An aspartate on a helix of the target, an EVE domain-containing protein from Cyanophyceae, sat among exposed hydrophobic side chains and loop backbone at the site covered by a 114-residue nanobody. All structures and binding outcomes described here were computed, and none was measured.

Target sequence: MNYWLFQANPNYYRLLDAIKELQEMPWLVTRYAKEIAVGDGVLVWMSGENAGVYAIAEVIEPPQILKEISDLDYWLDPNKFKKNRLHVKIRFIRKLIGQPLRRFELKYDRTLQNLLVIRAPNSTNFKVTPQEWERVYQLKG

Starting nanobody: DVQLQESGGGLVQAGGSLRLSCAASGSILSLKSIGWWRQAPGKEREFVARIRNSGSTTLADSVKGRFTISIDSAENTLALQMNRLKPEDTAVYYCFAFSRKNYWGQGTQVTVSS

That aspartate, target D73, initially met binder S33 in CDR1, R52 in CDR2 and F98 in CDR3. Binder K32 paired with target E21, while binder R50 and N102 hydrogen-bonded to target backbone. From the nanobody's framework, W37 and F47 rested against target P78, and E44 against target K83. Each variant was made from the working design, the best one up to that point.

With R50K and R52W together in CDR2, predicted affinity fell sharply. R50 had bonded to the backbone of target W75 and L76, and R52 had formed a salt bridge with target D73. The variant could not be placed reliably, so neither its new contacts nor each mutation's share was known.

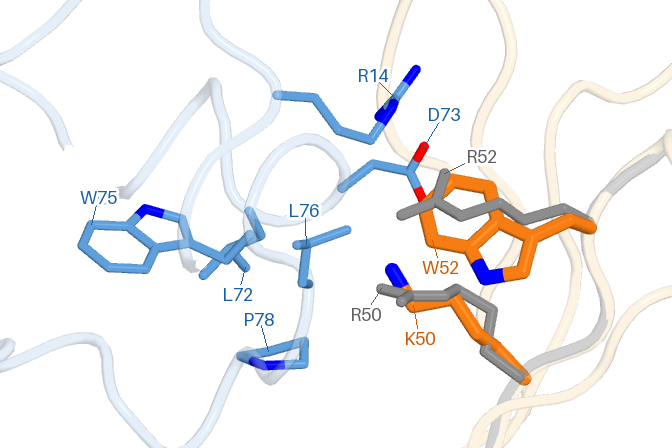
R50K and R52W laid onto the earlier pose near target R14, D73, W75 and L76, with old side chains gray, new ones orange and target residues blue. Throughout, dashed lines are the polar contacts of just the one model drawn; the text goes by what most predictions agree on, which may be fewer bonds.

Versus the working design, N53S in CDR2 was predicted to bind about equally well and was not kept. Neither asparagine nor serine made a lasting contact with the target.

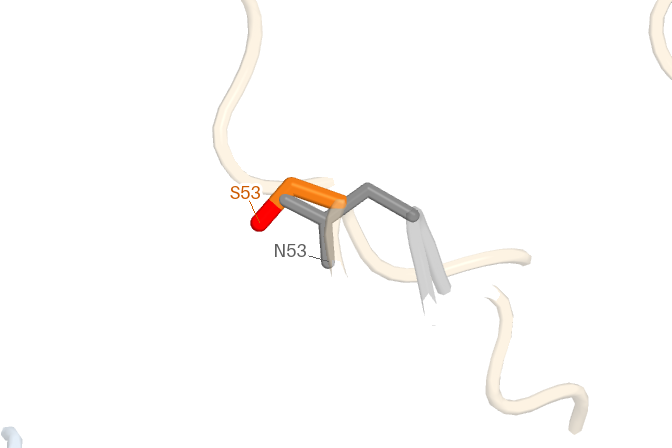
N53S, with no target residue near enough to draw.

With R50K alone, the binder's modelled hold loosened. Lysine gave up the bonds to the backbone of target W75 and L76 and turned to target D73, making a salt bridge and a backbone hydrogen bond. Arginine's broad guanidinium group probably spanned this loop better than a single amine could.

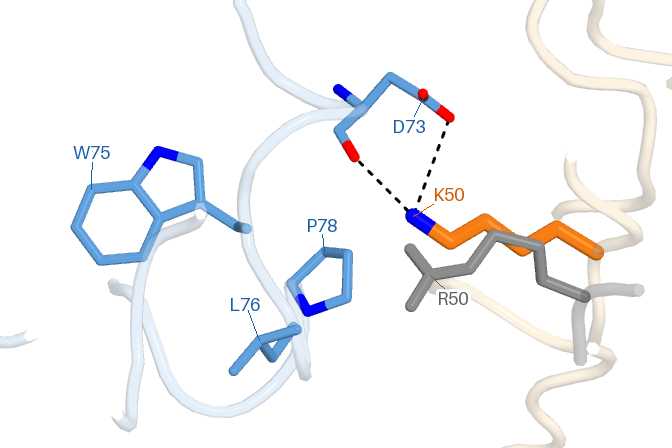
R50K beside target D73, W75, L76 and P78.

Following T58Y in CDR2 and F98R in CDR3, the computed complex was far less stable. T58 had only grazed target L76, whereas F98 had lain against target D73 and Y74. Losing that ring was a plausible cost, but the mutations came together and yielded no dependable structure.

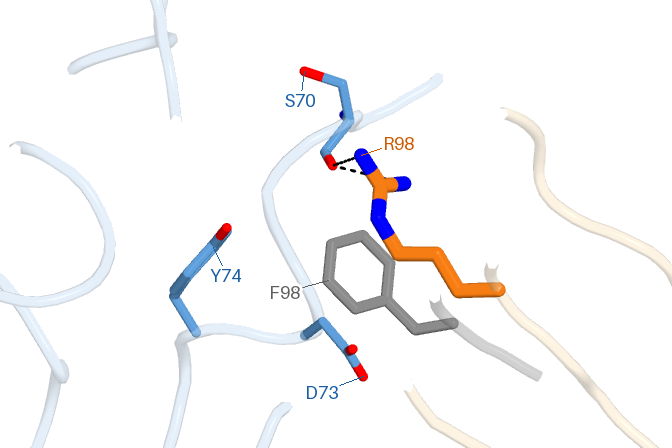
F98R near target S70, D73 and Y74.

The K32Y change in CDR1 seemed to hurt predicted binding badly. Lysine had formed a salt bridge with target E21, which a neutral tyrosine could not supply. The lost charge or the added bulk may have been responsible, though the variant's position was too uncertain to tell.

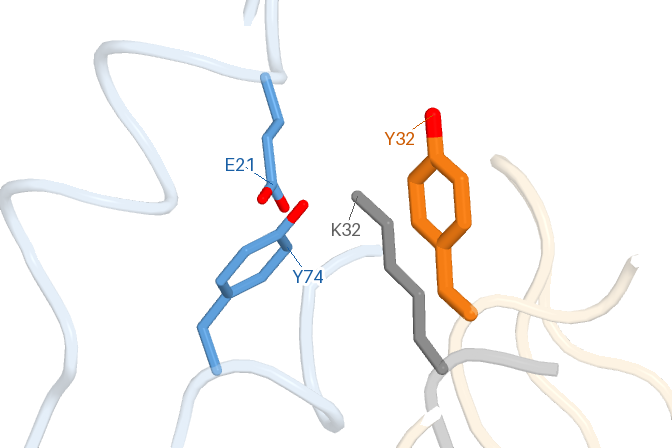
K32Y near target E21 and Y74.

When R52W in CDR2 came with N102R in CDR3, predicted affinity rose, and this variant became the working design. R52 had paired with target D73 but sat close to the like charge of target R14; tryptophan instead packed against target R14 and L76. Position 102 traded a backbone bond to target I69 for packing and a salt bridge with target D73. Together, the mutations probably relieved a repulsion while keeping the aspartate paired.

Nearby, binder R50 moved one backbone bond from target L76 to D73, and binder F47 and T58 gained packing against target D77 and L76, respectively. Binder S33 lost its bond to target D73, and binder W37 left target L72.

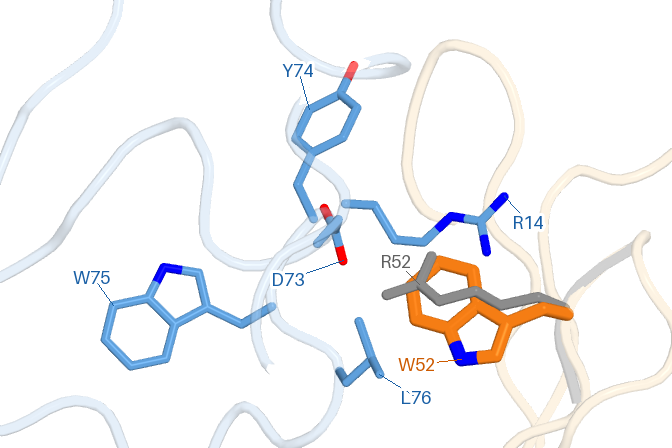
R52W near target R14, D73, Y74 and L76, with the old binder laid onto the new pose.

Against this new working design, W52R with S99R in CDR3 was predicted to bind far worse. The restored R52 again faced target R14, now without its salt bridge to target D73, and binder F98 lost contact with target Y74. Position 99 found no stable partner as either residue, so renewed repulsion at 52 was a likely contributor.

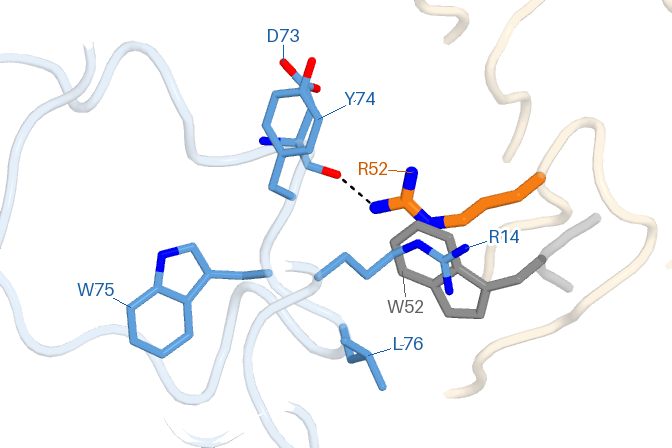
W52R near target R14, D73, Y74 and L76.

With R50H and F98S, the modelled hold loosened greatly, and no trustworthy arrangement emerged. R50 had bonded to the backbone of target D73 and W75, and F98 had covered target D73 and Y74. Both replacements were shorter and may have failed to reach those partners.

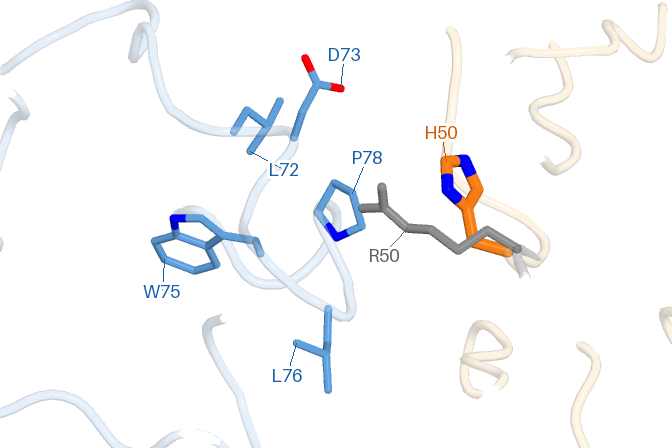
R50H laid onto the earlier pose near target D73, W75 and P78.

Following F98Y, the computed complex was about as stable as before, and phenylalanine stayed. Tyrosine still leaned on target D73, though no longer on Y74, suggesting that either aromatic ring could serve here.

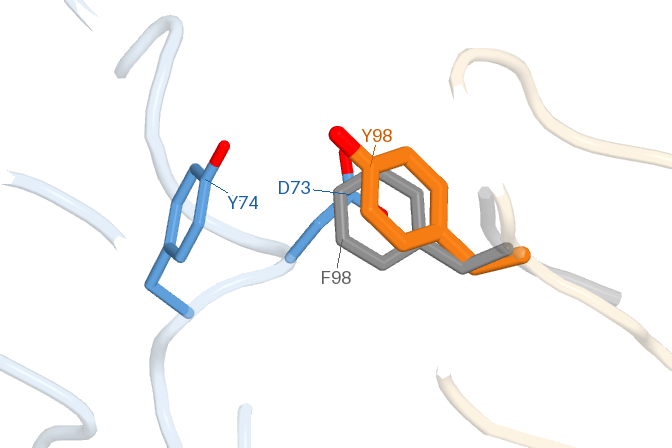
F98Y beside target D73 and Y74.

The R50Y and T58H changes seemed to hurt predicted binding severely. They replaced an arginine bonded to the backbone of target D73 and W75 and a threonine resting against target L76 and D77. Two rings may have fitted this loop poorly, but there was no reliable structure to confirm it.

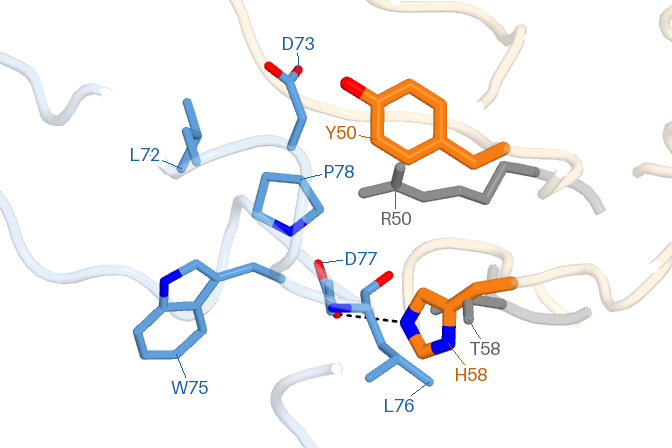
R50Y and T58H near target D73, W75, L76 and D77.

On introducing S54D in CDR2, expected affinity increased, and the mutation was carried forward. Serine had only brushed target R14, whereas aspartate formed a salt bridge with it. As the sole change, this argued that an opposite charge suited that edge of the site.

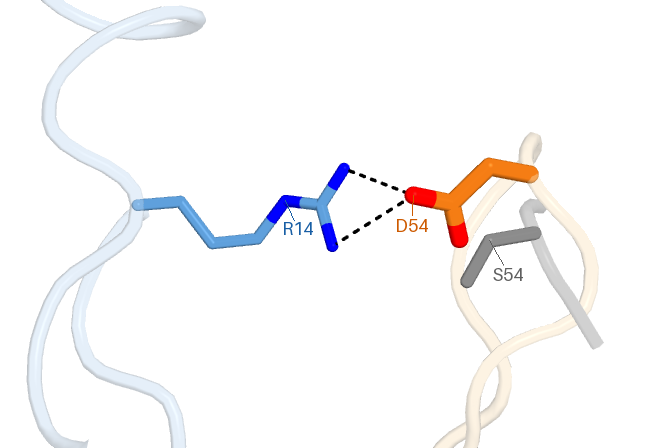
S54D beside target R14.

Versus the working design, now carrying D54, R102L was predicted to bind worse. Leucine kept the packing against target D73 but lost the salt bridge, suggesting that arginine's charge mattered beyond its bulk.

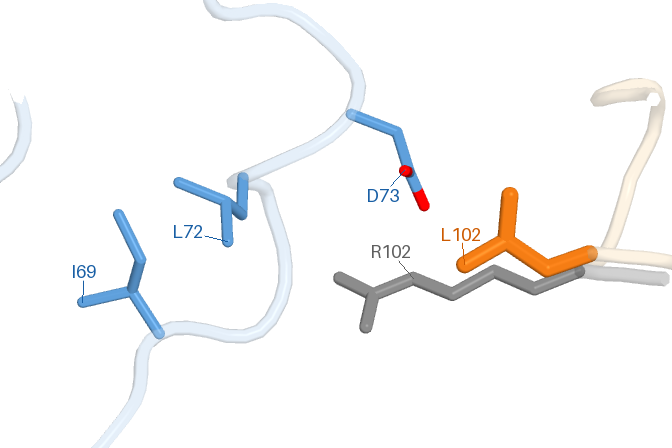
R102L near target I69, L72 and D73.

With W52D and R102H, the modelled grip weakened greatly. W52 had been lying against target R14, W75 and L76, and R102 had paired with target D73. A small acid and a mostly neutral histidine were unlikely to replace those contacts, although the variant could not be positioned with confidence.

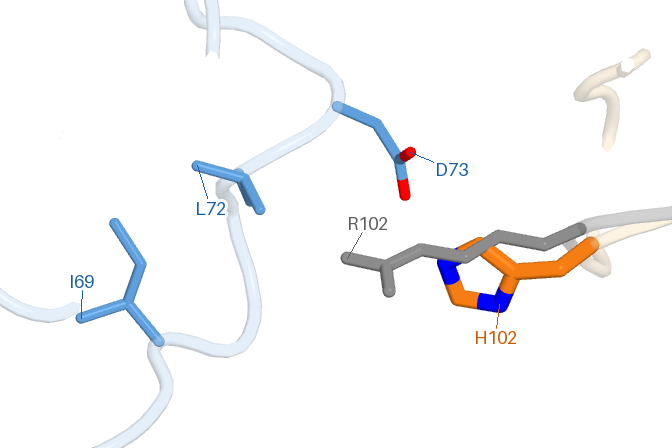
R102H laid onto the earlier pose near target I69, L72 and D73.

Following R50S and T58F, the computed complex was less stable. Serine only skimmed target L76, giving up arginine's backbone bonds to target D73 and W75 and its packing against target P78. Phenylalanine kept threonine's contact with target L76 but lost D77. The missing hydrogen bonds were a likely cost, though not an isolated one.

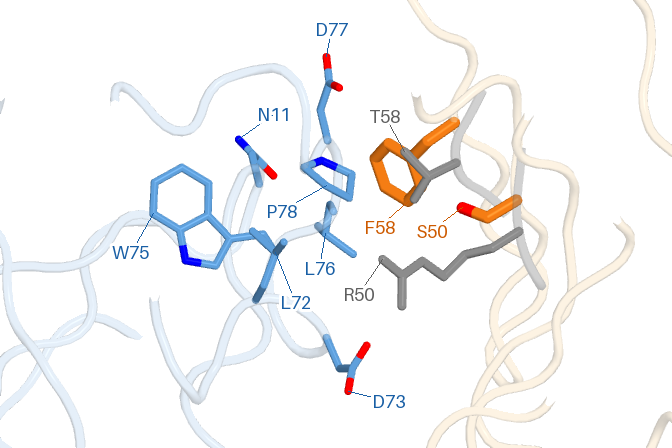
R50S and T58F near target D73, W75, L76, D77 and P78.

The T58L and F98R pair seemed to do great harm to predicted binding. Leucine touched target L76 and D77 just as threonine had. R98 gained salt bridges to target E21 and D73 but lost the ring's contact with target Y74. The new ion pairs may not have repaid the lost aromatic packing and the cost of stripping water from a charge.

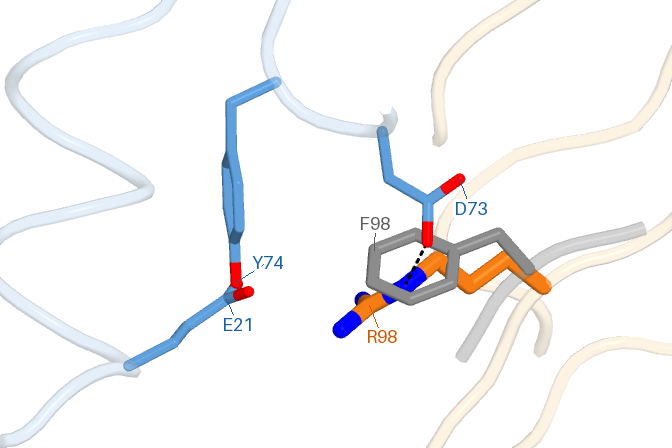
F98R near target E21, D73 and Y74.

In the case of N53E, expected affinity stayed about level, and asparagine was retained. A glancing contact with target R14 gave way to a position near the like charge of target D17, with no salt bridge gained.

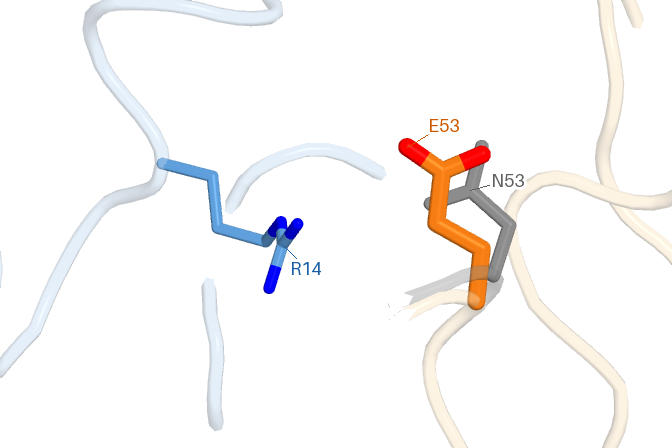
N53E near target R14.

Compared with the working design, T58N with R100G in CDR3 was predicted to bind better, and both were kept. Asparagine stayed against target L76 but left D77, while position 100 had no consistent contact before or after. The contacts did not explain the gain, and neither mutation could be credited alone.

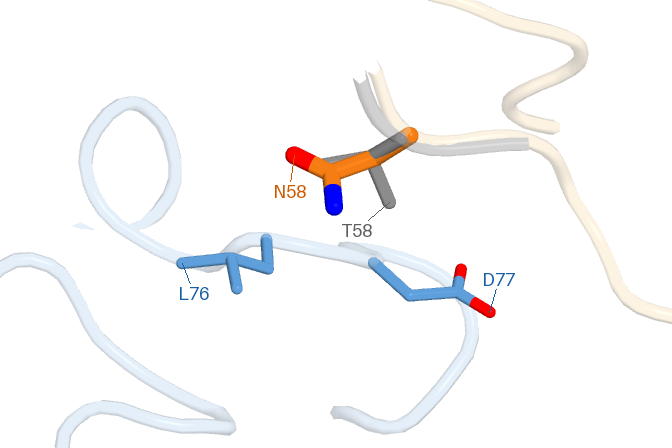
T58N beside target L76 and D77.

With the reversions D54S and N58T, the modelled hold loosened. Serine lost the salt bridge to target R14, while threonine regained contact with target D77. This agreed with the earlier benefit of D54 but left the separate effect of position 58 unresolved.

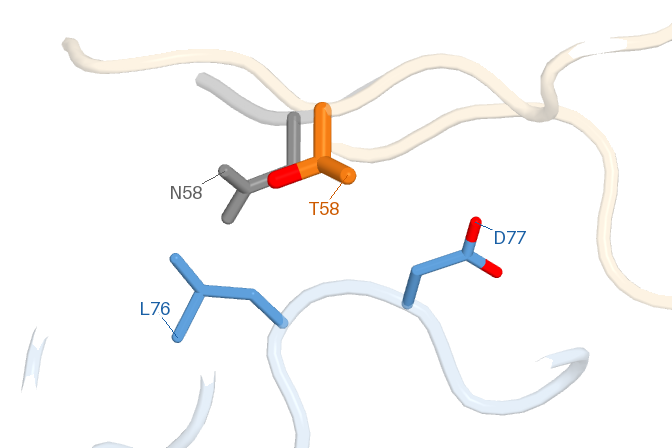
N58T beside target L76 and D77.

The best design overall carried R52W, S54D, T58N, R100G and N102R. It was predicted to bind far better than the start, with a confidently modelled interface.

Final nanobody: DVQLQESGGGLVQAGGSLRLSCAASGSILSLKSIGWWRQAPGKEREFVARIWNDGSTNLADSVKGRFTISIDSAENTLALQMNRLKPEDTAVYYCFAFSGKRYWGQGTQVTVSS

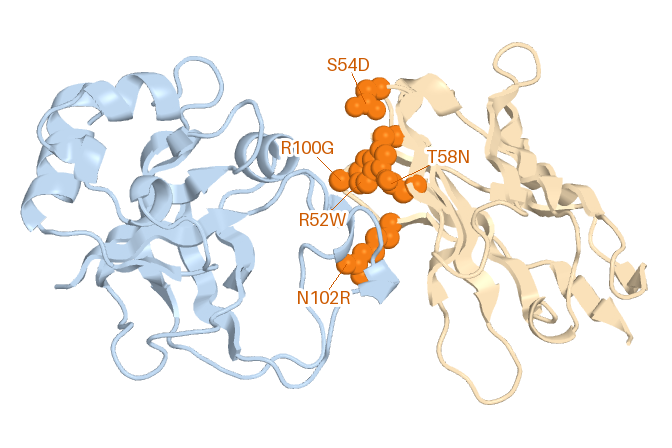
The final complex, with the target pale blue, the binder pale orange and side chains that differ from the start as orange spheres.

The predictions favored a binder that met the target's charges while covering its helix and loop. Target D73 was best served by binder R102 for a salt bridge and an aromatic ring, phenylalanine or tyrosine, at 98. Binder R50 supplied hydrogen bonds to the backbone of target D73 and W75, and every variant replacing it fared worse. Target R14 suited an acid at binder position 54 and, on evidence from paired mutations, tryptophan at 52. Binder K32 paired with target D17 and E21.

The untested framework completed the modelled interface, with binder W37 and F47 against target P78, binder E44 paired with target K83, and binder D61 with target K80. Binder position 53 tolerated both substitutions tried, and N58 and G100 were favored as a pair. The predictions argued against removing the positive charge at binder positions 32 or 102 and, less directly because other mutations came along, against arginine at 52 or 98 and bulky side chains at 58.